A tryptophan on a strand of the target offers its broad ring system to any binder that approaches, with other aromatic residues nearby and loops running alongside. The target is the AraC-type arabinose-binding/dimerisation domain-containing protein of a Dadabacteria bacterium, possibly just one domain of it, and the binder is a nanobody of 113 residues. All the structures and binding effects you will meet come from computer prediction, with none measured at the bench.

Here is the target: MGFLSNSQLKQFSCGDVIPGSSGMLTLAFGPASDALSGAPAANAGYPFWFGWYNCKNGEELKRFKNSETYVAYYVTKGRFKILSEGQVKEVGPGDWVGFPPQTEYEVQAIADGSELLWVYVPPKAG

And here is the starting nanobody: EVQLVESGGGVVQPGGSLRLSCVASRIIVRYNIMAWYRQTPGNQRDWLATILIGGITVYADSVKGRFTVSRDNAKNTVYLQMNSLRPEDTALYYCRDPMNGYWGQGTLVTVSS

Structure prediction before any mutation:
């Protein structure tokens, strides 16, 4: 059983890995425990990545493309604008957004204290 | 120790294509964030693209639509496919593990007639 409090999880700034993007990412569960992906050892060995993104108004994930993964987002706080393939949707607490592989999208917080959970699942064992 | 080794650089004409490779050791590409940068003499290294955990990719505006980052997890390798090359793409290209600060040695790409 994997159980960790929020204070035991590692966060990193989006800007450290994607210049131009902003906000904080946290990885809660993942396939590996070693430090580079940030998942704690108790939460390693899962066939998916699960975490969250928290941010202030105007912070964004710029022009993501999920080339090999299924992605799901669930909004827990605040409000986001989701831009994908000519569509714009505003989403708030309780809303879900999913992207199959080969989808371009952008996520922008439009309220302070915005937060969403994210799940990334590879299409097959890999 | 972690090593990142780039290859695939060379001389190509404008409009041409090249695929760069970055072979990693002592880290697992599938489980790490990997990035591509380039540098011209006298300038800072410019970010080009990042591949996140789960295979999500993000590109700088200057290369979006022309460059594609991908990986082969079985070979522990990250690729940069560069199409529609221009003279201003001439640079030393690096792969990087940005979370841990590792850089490769670079591979030179020259775009000229």
């Amino acid at each position: 059983m994997g159980f960790l409090s929020n204070s035991q999880l590692k966060q990193f700034s989006c800007g450290d890995v994607i210049p131009g993007s902003s906000g904080m990412l946290t990885l809660a569960f993942g396939p590996a425990s070693d430090a580079l992906s940030g998942a704690p050892a108790a939460n390693a060995g899962y066939p998916f990545w699960f975490g969250w993104y928290n941010c202030k108004n105007g912070e964004e994930l710029k022009r993501f493309k999920n080339s090999e993964t299924y992605v799901a987002y669930y909004v827990t706080k605040g409000r986001f604008k989701i831009l994908s393939e000519g569509q714009v949707k505003e989403v708030g607490p309780g809303d879900w957004v999913g992207f199959p592989p080969q989808t371009e999208y952008e996520v922008q917080a439009i309220a302070d204290g915005s937060e969403l959970l994210w799940v990334y699942v590879p299409p097959k064992a890999g | 120790e972690v090593q990142l080794v780039e290859s695939g650089g060379g001389v190509v004409q404008p409009g041409g294509s090249l695929r760069l490779s970055c072979v990693a050791s002592r880290i697992i590409v599938r489980y790490n964030i990997m990035a591509w940068y380039r540098q011209t003499p006298g300038n800072q290294r410019d970010w080009l693209a990042t591949i996140l955990i789960g295979g999500i990719t993000v590109y700088a505006d200057s290369v979006k639509g022309r460059f594609t980052v991908s990986r082969d997890n079985a070979k522990n390798t990250v690729y940069l496919q560069m199409n529609s090359l221009r003279p201003e793409d001439t640079a030393l290209y690096y792969c990087r593990d940005p979370m841990n600060g590792y850089w490769g040695q670079g591979t030179l790409v020259t775009v000229s007639s």

We number residues sequentially along each chain, without an antibody numbering scheme. At the outset, the binder's CDR2 loop lies against that tryptophan, Trp49, and runs beside the target's Phe64 to Thr69. CDR1 reaches the target's Pro31 and Ala32, CDR3 meets its Phe12, Val17 and Leu36, and the framework adds salt bridges. Every mutation is in the binder, and each variant is built from and compared with the best design so far.

We begin with Tyr31 to Phe in CDR1 and Thr50 to Glu in CDR2, and predicted affinity falls. Tyr31 rests on the target's Pro31, Ala32 and Trp49, while Thr50 hydrogen-bonds to the backbone of the target's Val17 and touches Ile18. The variant has no reliable placement. A charge beside that greasy patch may be costly, but the tyrosine's hydroxyl disappears at the same time.

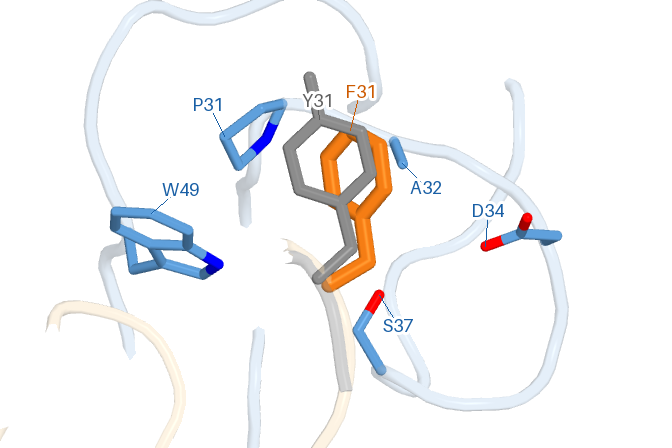
Tyr31 to Phe, laid onto the earlier design's pose near the target's Pro31, Ala32 and Trp49, with the old side chain gray, the new one orange and target residues blue. Only one of the repeated predictions is pictured each time, with dashes for its possible hydrogen bonds; some don't hold up in repeat predictions, and the text doesn't count them.

With Gly54 to Ser and Gly55 to Glu, the nanobody is predicted to bind worse. These CDR2 glycines make backbone hydrogen bonds to the target's Thr69 and Ser67, respectively, and without them the docking is uncertain. Glycine allows turns that other residues find awkward, which may matter at either position.

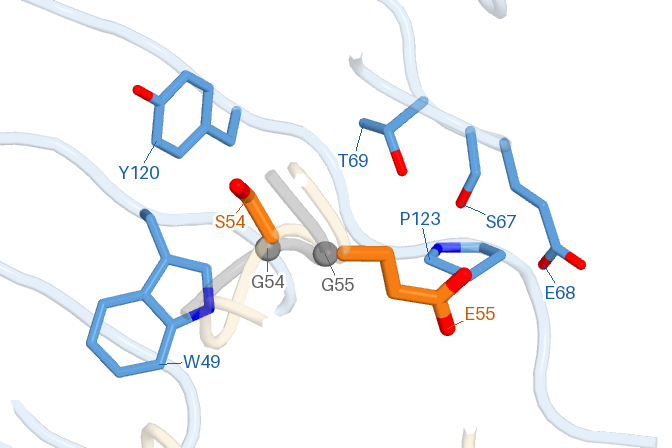
Gly54 to Ser and Gly55 to Glu, with the target's Ser67, Glu68 and Thr69.

Pair Leu52 to Phe with Gly54 to Arg, and the modelled interface deteriorates. Leu52, in CDR2, sits against the target's Ile18 and Phe64, next to the turn that reaches Thr69. Both replacements add bulk, so crowding is plausible, though no dependable complex emerges to show it.

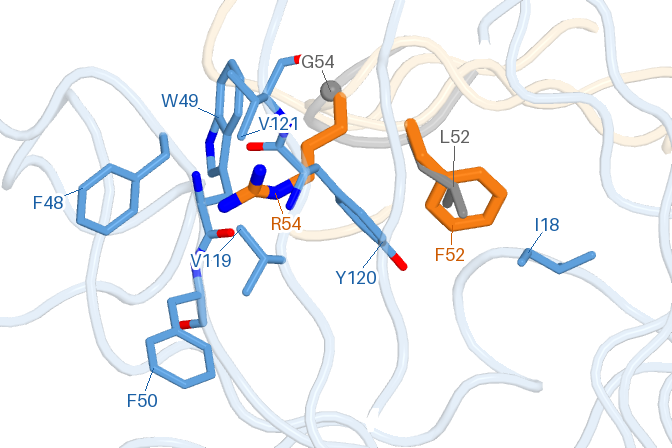
Leu52 to Phe and Gly54 to Arg, laid onto the earlier design's pose near the target's Ile18, Trp49 and Tyr120.

For Tyr31 to Asn with Leu52 to Gly, predicted binding is reduced. This takes a ring away from the target's Pro31, Ala32 and Trp49, and strips off the side chain covering its Ile18 and Phe64. The pose becomes doubtful, perhaps through lost hydrophobic contact, and we cannot apportion the effect.

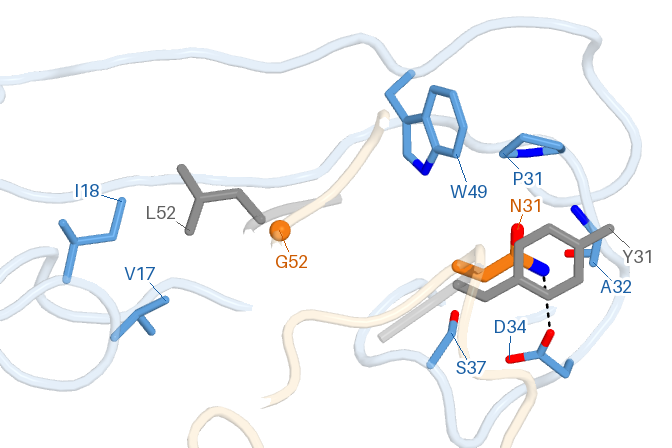
Tyr31 to Asn and Leu52 to Gly, with the target's Ile18, Pro31, Ala32 and Trp49.

Asn32 to Gly together with Gly54 to Ser gives lower predicted affinity. Asn32, in CDR1, only grazes the target's Leu36 and Ser37, so it has little direct contact to lose. With no trustworthy pose, either a looser CDR1 or a disturbed turn beside the target's Thr69 could be responsible.

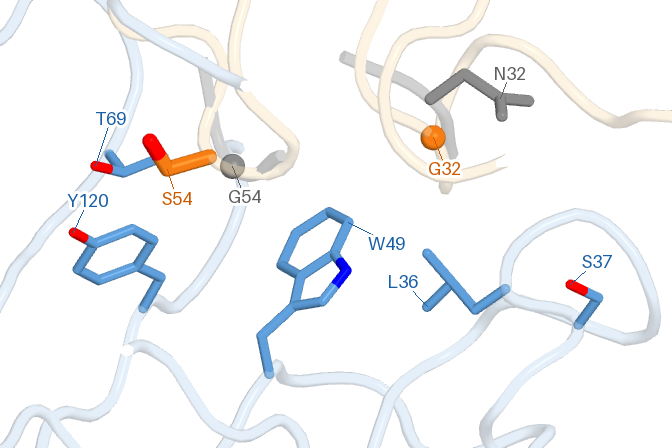
Asn32 to Gly and Gly54 to Ser, with the target's Leu36, Ser37 and Thr69.

Thr57 to Asn, on its own, is predicted to bind worse. This CDR2 threonine pairs backbone to backbone with the target's Lys65, and its side chain also hydrogen-bonds to that backbone. Asparagine is polar too, yet the binder finds no settled position. Threonine's branched shape favors an extended chain, which may support the pairing.

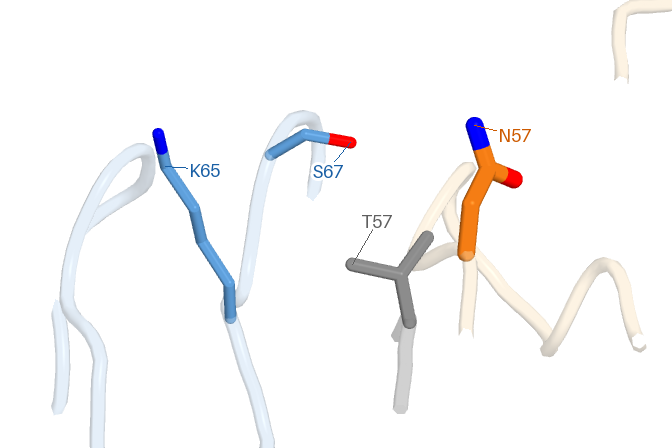
Thr57 to Asn, with the target's Lys65 and Ser67.

When Gly54 to Leu is the only mutation, predicted affinity falls. The backbone bond to the target's Thr69 gives way to an uncertain docking. Here the position is isolated, and we can infer that it needs glycine's small size or its backbone freedom, which also fits the serine and arginine variants.

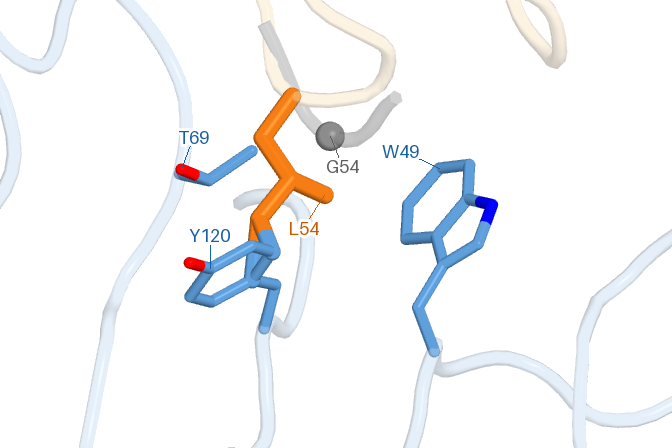
Gly54 to Leu, with the target's Trp49, Thr69 and Tyr120.

Now Ile27 to Pro and Thr57 to Gly: the modelled interface deteriorates. Ile27, in CDR1, has no consistent contact with the target, whereas Thr57 holds the backbone of the target's Lys65. No convincing arrangement is found. Like asparagine, glycine lacks threonine's preference for strands, although the proline might also distort its own loop.

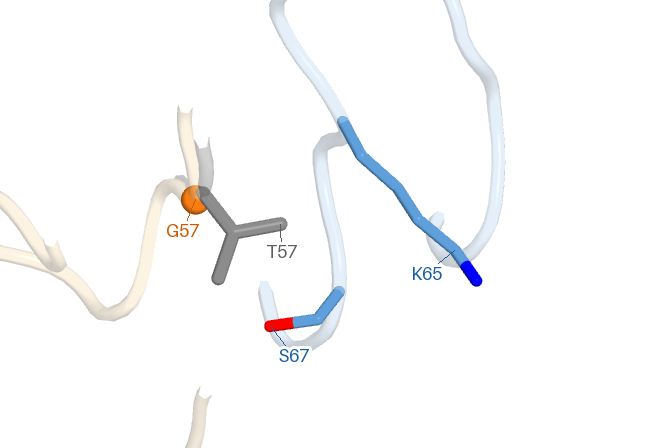
Thr57 to Gly, with the target's Lys65 and Ser67.

Combine Tyr31 to Asn with Ile53 to Phe, and predicted affinity rises sharply. Where Tyr31 covered the target's Pro31, Ala32 and Trp49, Asn31 touches just Ala32. In CDR2, Ile53 met the target's Trp49, Trp118 and Tyr120, and Phe53 lies against Trp49 and Tyr120. The binder's Met99 also loses touch with the target's Val17.

The contacts alone do not explain the gain. A phenyl ring may fit this aromatic surface better, and a smaller residue 31 may leave it room, but neither mutation is tested alone. We carry both forward in the best design so far.

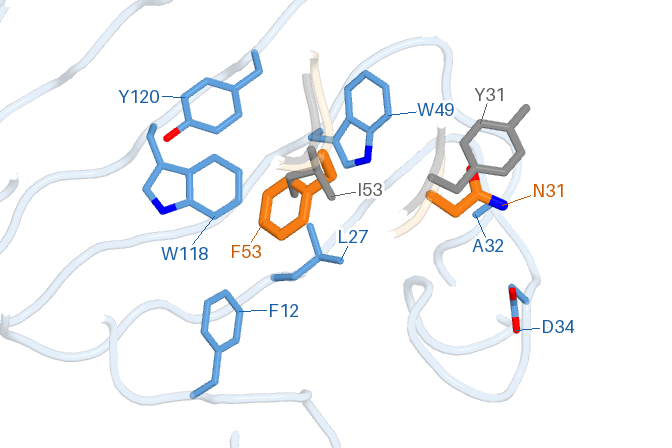
Tyr31 to Asn and Ile53 to Phe, with the target's Ala32, Trp49, Trp118 and Tyr120.

With Ile28 to Pro, predicted binding is reduced. This CDR1 isoleucine brushes the target's Asp34, and proline keeps no regular contact. So small a loss hardly accounts for the result; proline's rigid backbone may reshape the loop.

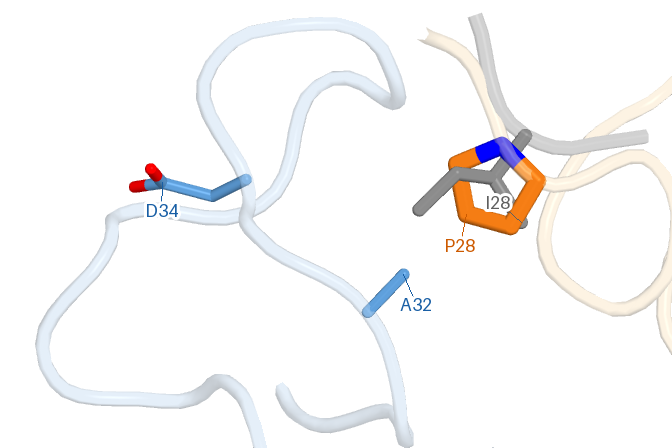
Ile28 to Pro, with the target's Ala32 and Asp34.

Ile28 to Tyr plus Asn32 to Gln is predicted to bind worse. Tyr28 skims the target's Asp34 much as isoleucine did, while Gln32 turns faint contacts with the target's Asp34 and Ser37 into hydrogen bonds. The contacts leave the decline unexplained. Remember that a hydrogen bond at an exposed edge competes with water and need not bring a net gain.

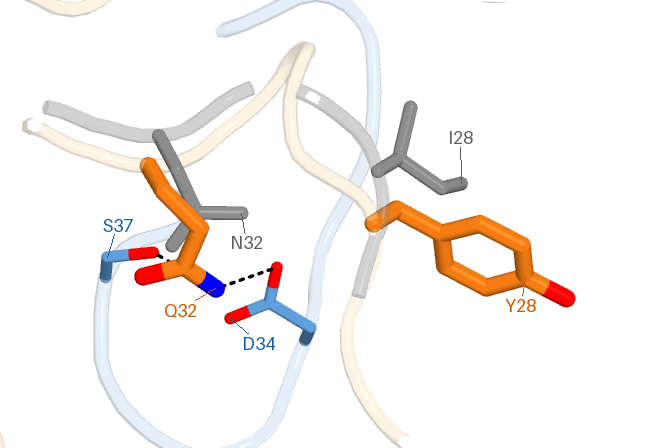
Ile28 to Tyr and Asn32 to Gln, with the target's Asp34 and Ser37.

Take Ile33 to Tyr with Gly54 to Arg, and predicted affinity falls steeply. Ile33, in CDR1, nestles against the target's Phe12 and Val17, and Gly54 bonds to its Thr69. The variant cannot be placed with confidence. Losing that glycine is already suspect, so we learn little about tyrosine at 33.

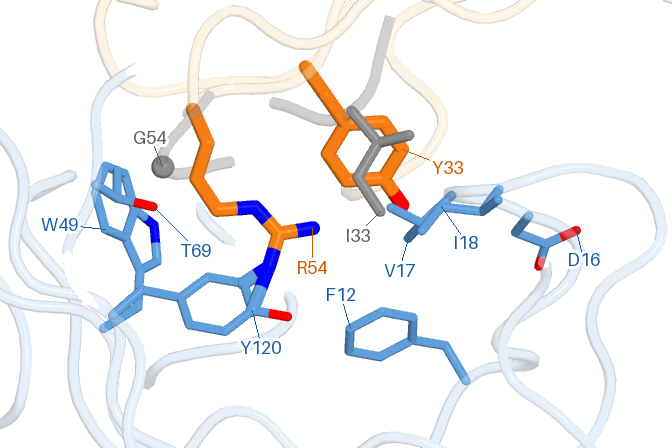
Ile33 to Tyr and Gly54 to Arg, with the target's Phe12, Val17 and Thr69.

With Val58 to Thr in CDR2, the modelled interface improves. Threonine keeps valine's contacts with the target's Ile18 and Phe64, and adds hydrogen bonding to the backbone of its Lys62 and Arg63. In the framework, Trp47 gains contact with the target's Gly20, and Asp61 forms a salt bridge with its Lys62. Swapping a methyl for a hydroxyl preserves the shape, which seems to suit this boundary between hydrophobic side chains and exposed backbone. Thr58 joins the best design so far.

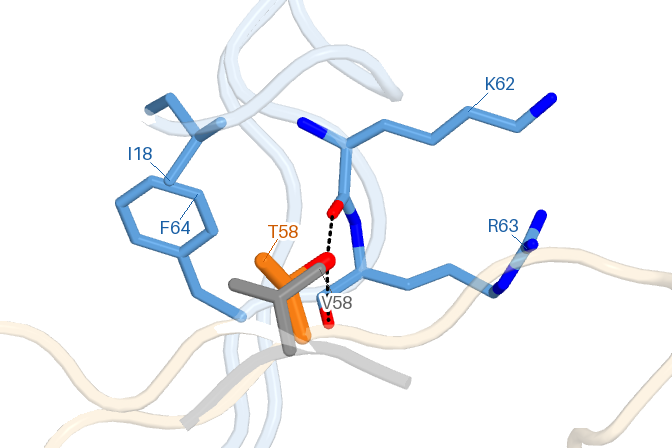
Val58 to Thr, with the target's Ile18, Lys62, Arg63 and Phe64.

After Phe53 to Gln and Gly54 to Lys, predicted affinity is far lower. Phe53 has been lying among the target's Trp49, Trp118 and Tyr120, with Gly54 bonded to Thr69. No credible pose remains. A polar amide probably suits those rings poorly, but the glycine is replaced as well, so the causes are entangled.

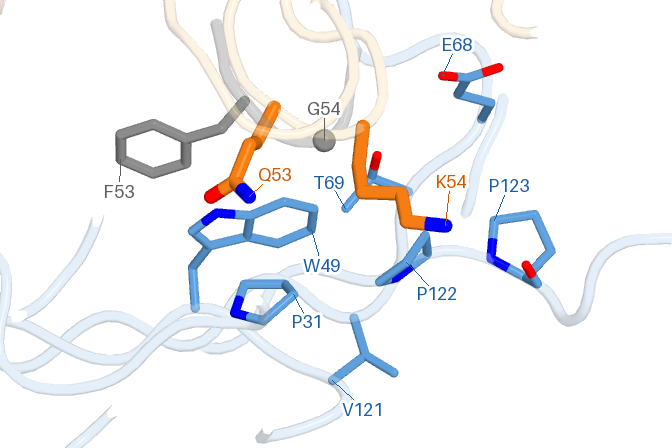
Phe53 to Gln and Gly54 to Lys, laid onto the earlier design's pose near the target's Trp49, Glu68 and Thr69.

Thr58 to Trp is predicted to bind much worse. Tryptophan removes the hydroxyl that reaches the backbone of the target's Lys62 and Arg63, and the docking becomes unreliable. Since valine manages without a hydroxyl, the likelier problem is too much bulk beside the target's Ile18 and Phe64.

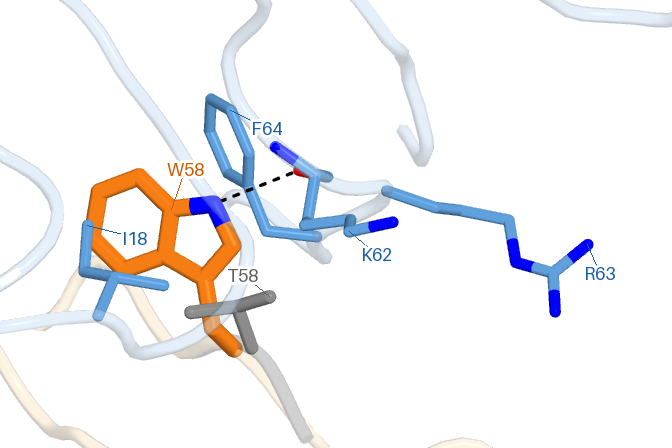
Thr58 to Trp, with the target's Ile18, Lys62, Arg63 and Phe64.

With Leu52 to Ile and, in CDR3, Pro98 to Val, the modelled interface deteriorates markedly. Ile52 keeps the target's Ile18 but trades Phe64 for Tyr120, and Val98 touches the target's Val17 as proline did. The binder's Thr50 loses its hold on the target's Val17 and Ile18, and the binder's Trp47 leaves Gly20. These modest substitutions may shift how the whole surface sits, though we cannot say which matters more.

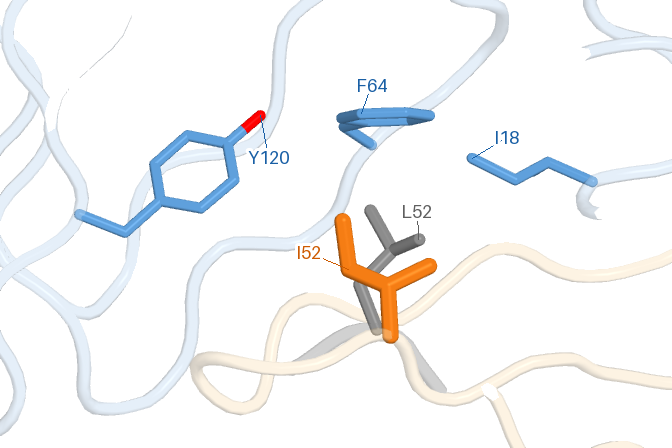
Leu52 to Ile, with the target's Ile18, Phe64 and Tyr120.

For Ile56 to Gly, predicted binding is greatly reduced. This CDR2 isoleucine fills the space between the target's Phe64, Asn66 and Tyr120, and without it there is no well-defined complex. Glycine presumably leaves a gap and loosens the loop.

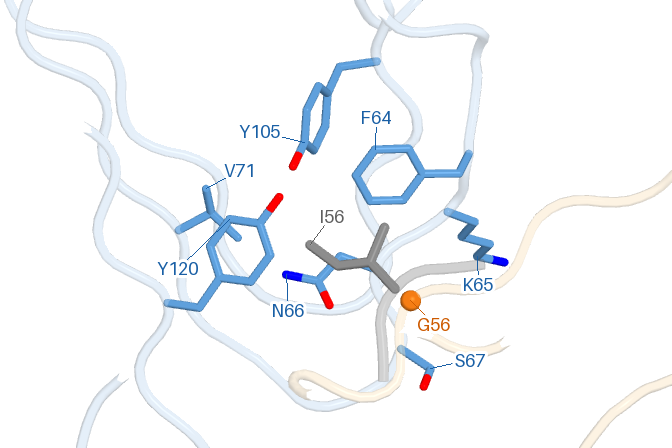
Ile56 to Gly, with the target's Phe64, Asn66 and Tyr120.

With Pro98 to Thr, predicted binding is essentially unchanged. Threonine keeps the contact with the target's Val17 and adds a hydrogen bond to its backbone, while the binder's Ile33 gains the target's Ile18. However, Thr50 loses its bond to that same backbone, and both Thr50 and Thr58 part from Ile18. Gains and losses appear to cancel, and Pro98 stays.

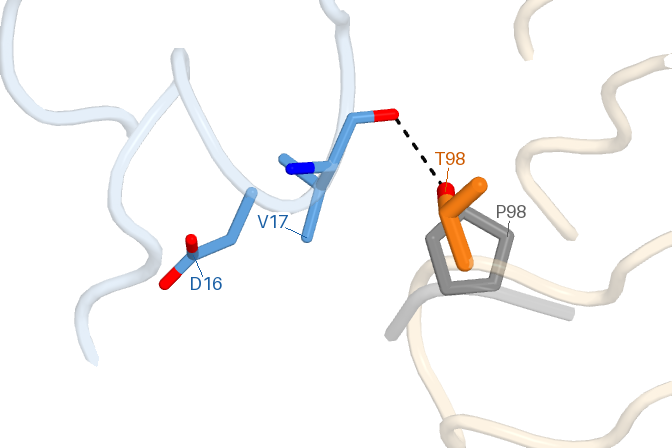
Pro98 to Thr, with the target's Asp16 and Val17.

The best design overall therefore carries Tyr31 to Asn, Ile53 to Phe and Val58 to Thr. It is predicted to bind far better than the starting nanobody, with moderate confidence in the modelled interface.

Its sequence is: EVQLVESGGGVVQPGGSLRLSCVASRIIVRNNIMAWYRQTPGNQRDWLATILFGGITTYADSVKGRFTVSRDNAKNTVYLQMNSLRPEDTALYYCRDPMNGYWGQGTLVTVSS

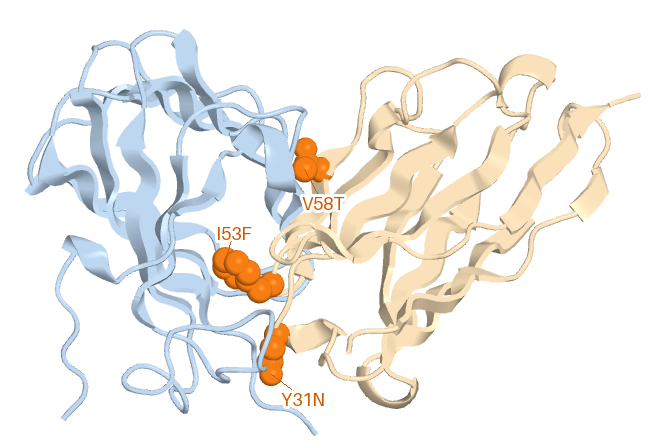
The whole final complex, with the target pale blue, the binder pale orange and side chains that differ from the start as orange spheres.

So what does this target want? The predictions favor an interface centered on the binder's CDR2. They favor phenylalanine at 53 against the target's Trp49, Trp118 and Tyr120, in company with asparagine at 31. Leu52 and Ile56 supply aliphatic side chains around the target's Phe64. Glycine at 54 and threonine at 57 support backbone bonds to the target's Thr69 and Lys65, and a compact threonine at 58 serves both hydrophobic contact and hydrogen bonding.

Around that core, the binder's Ile33, Thr50 and Pro98 meet the target's Val17, with threonine an acceptable alternative at 98. The framework's Asp61 pairs with the target's Lys62 and Arg63, and its Arg71 with the target's Glu68.

The predictions argue against a side chain at binder position 54, removing the one at 56, replacing Thr57, a large ring at 58, and proline at 28. They give no reason to chase hydrogen bonds for their own sake: the one favored here comes from a side chain that keeps the shape and packing already in place.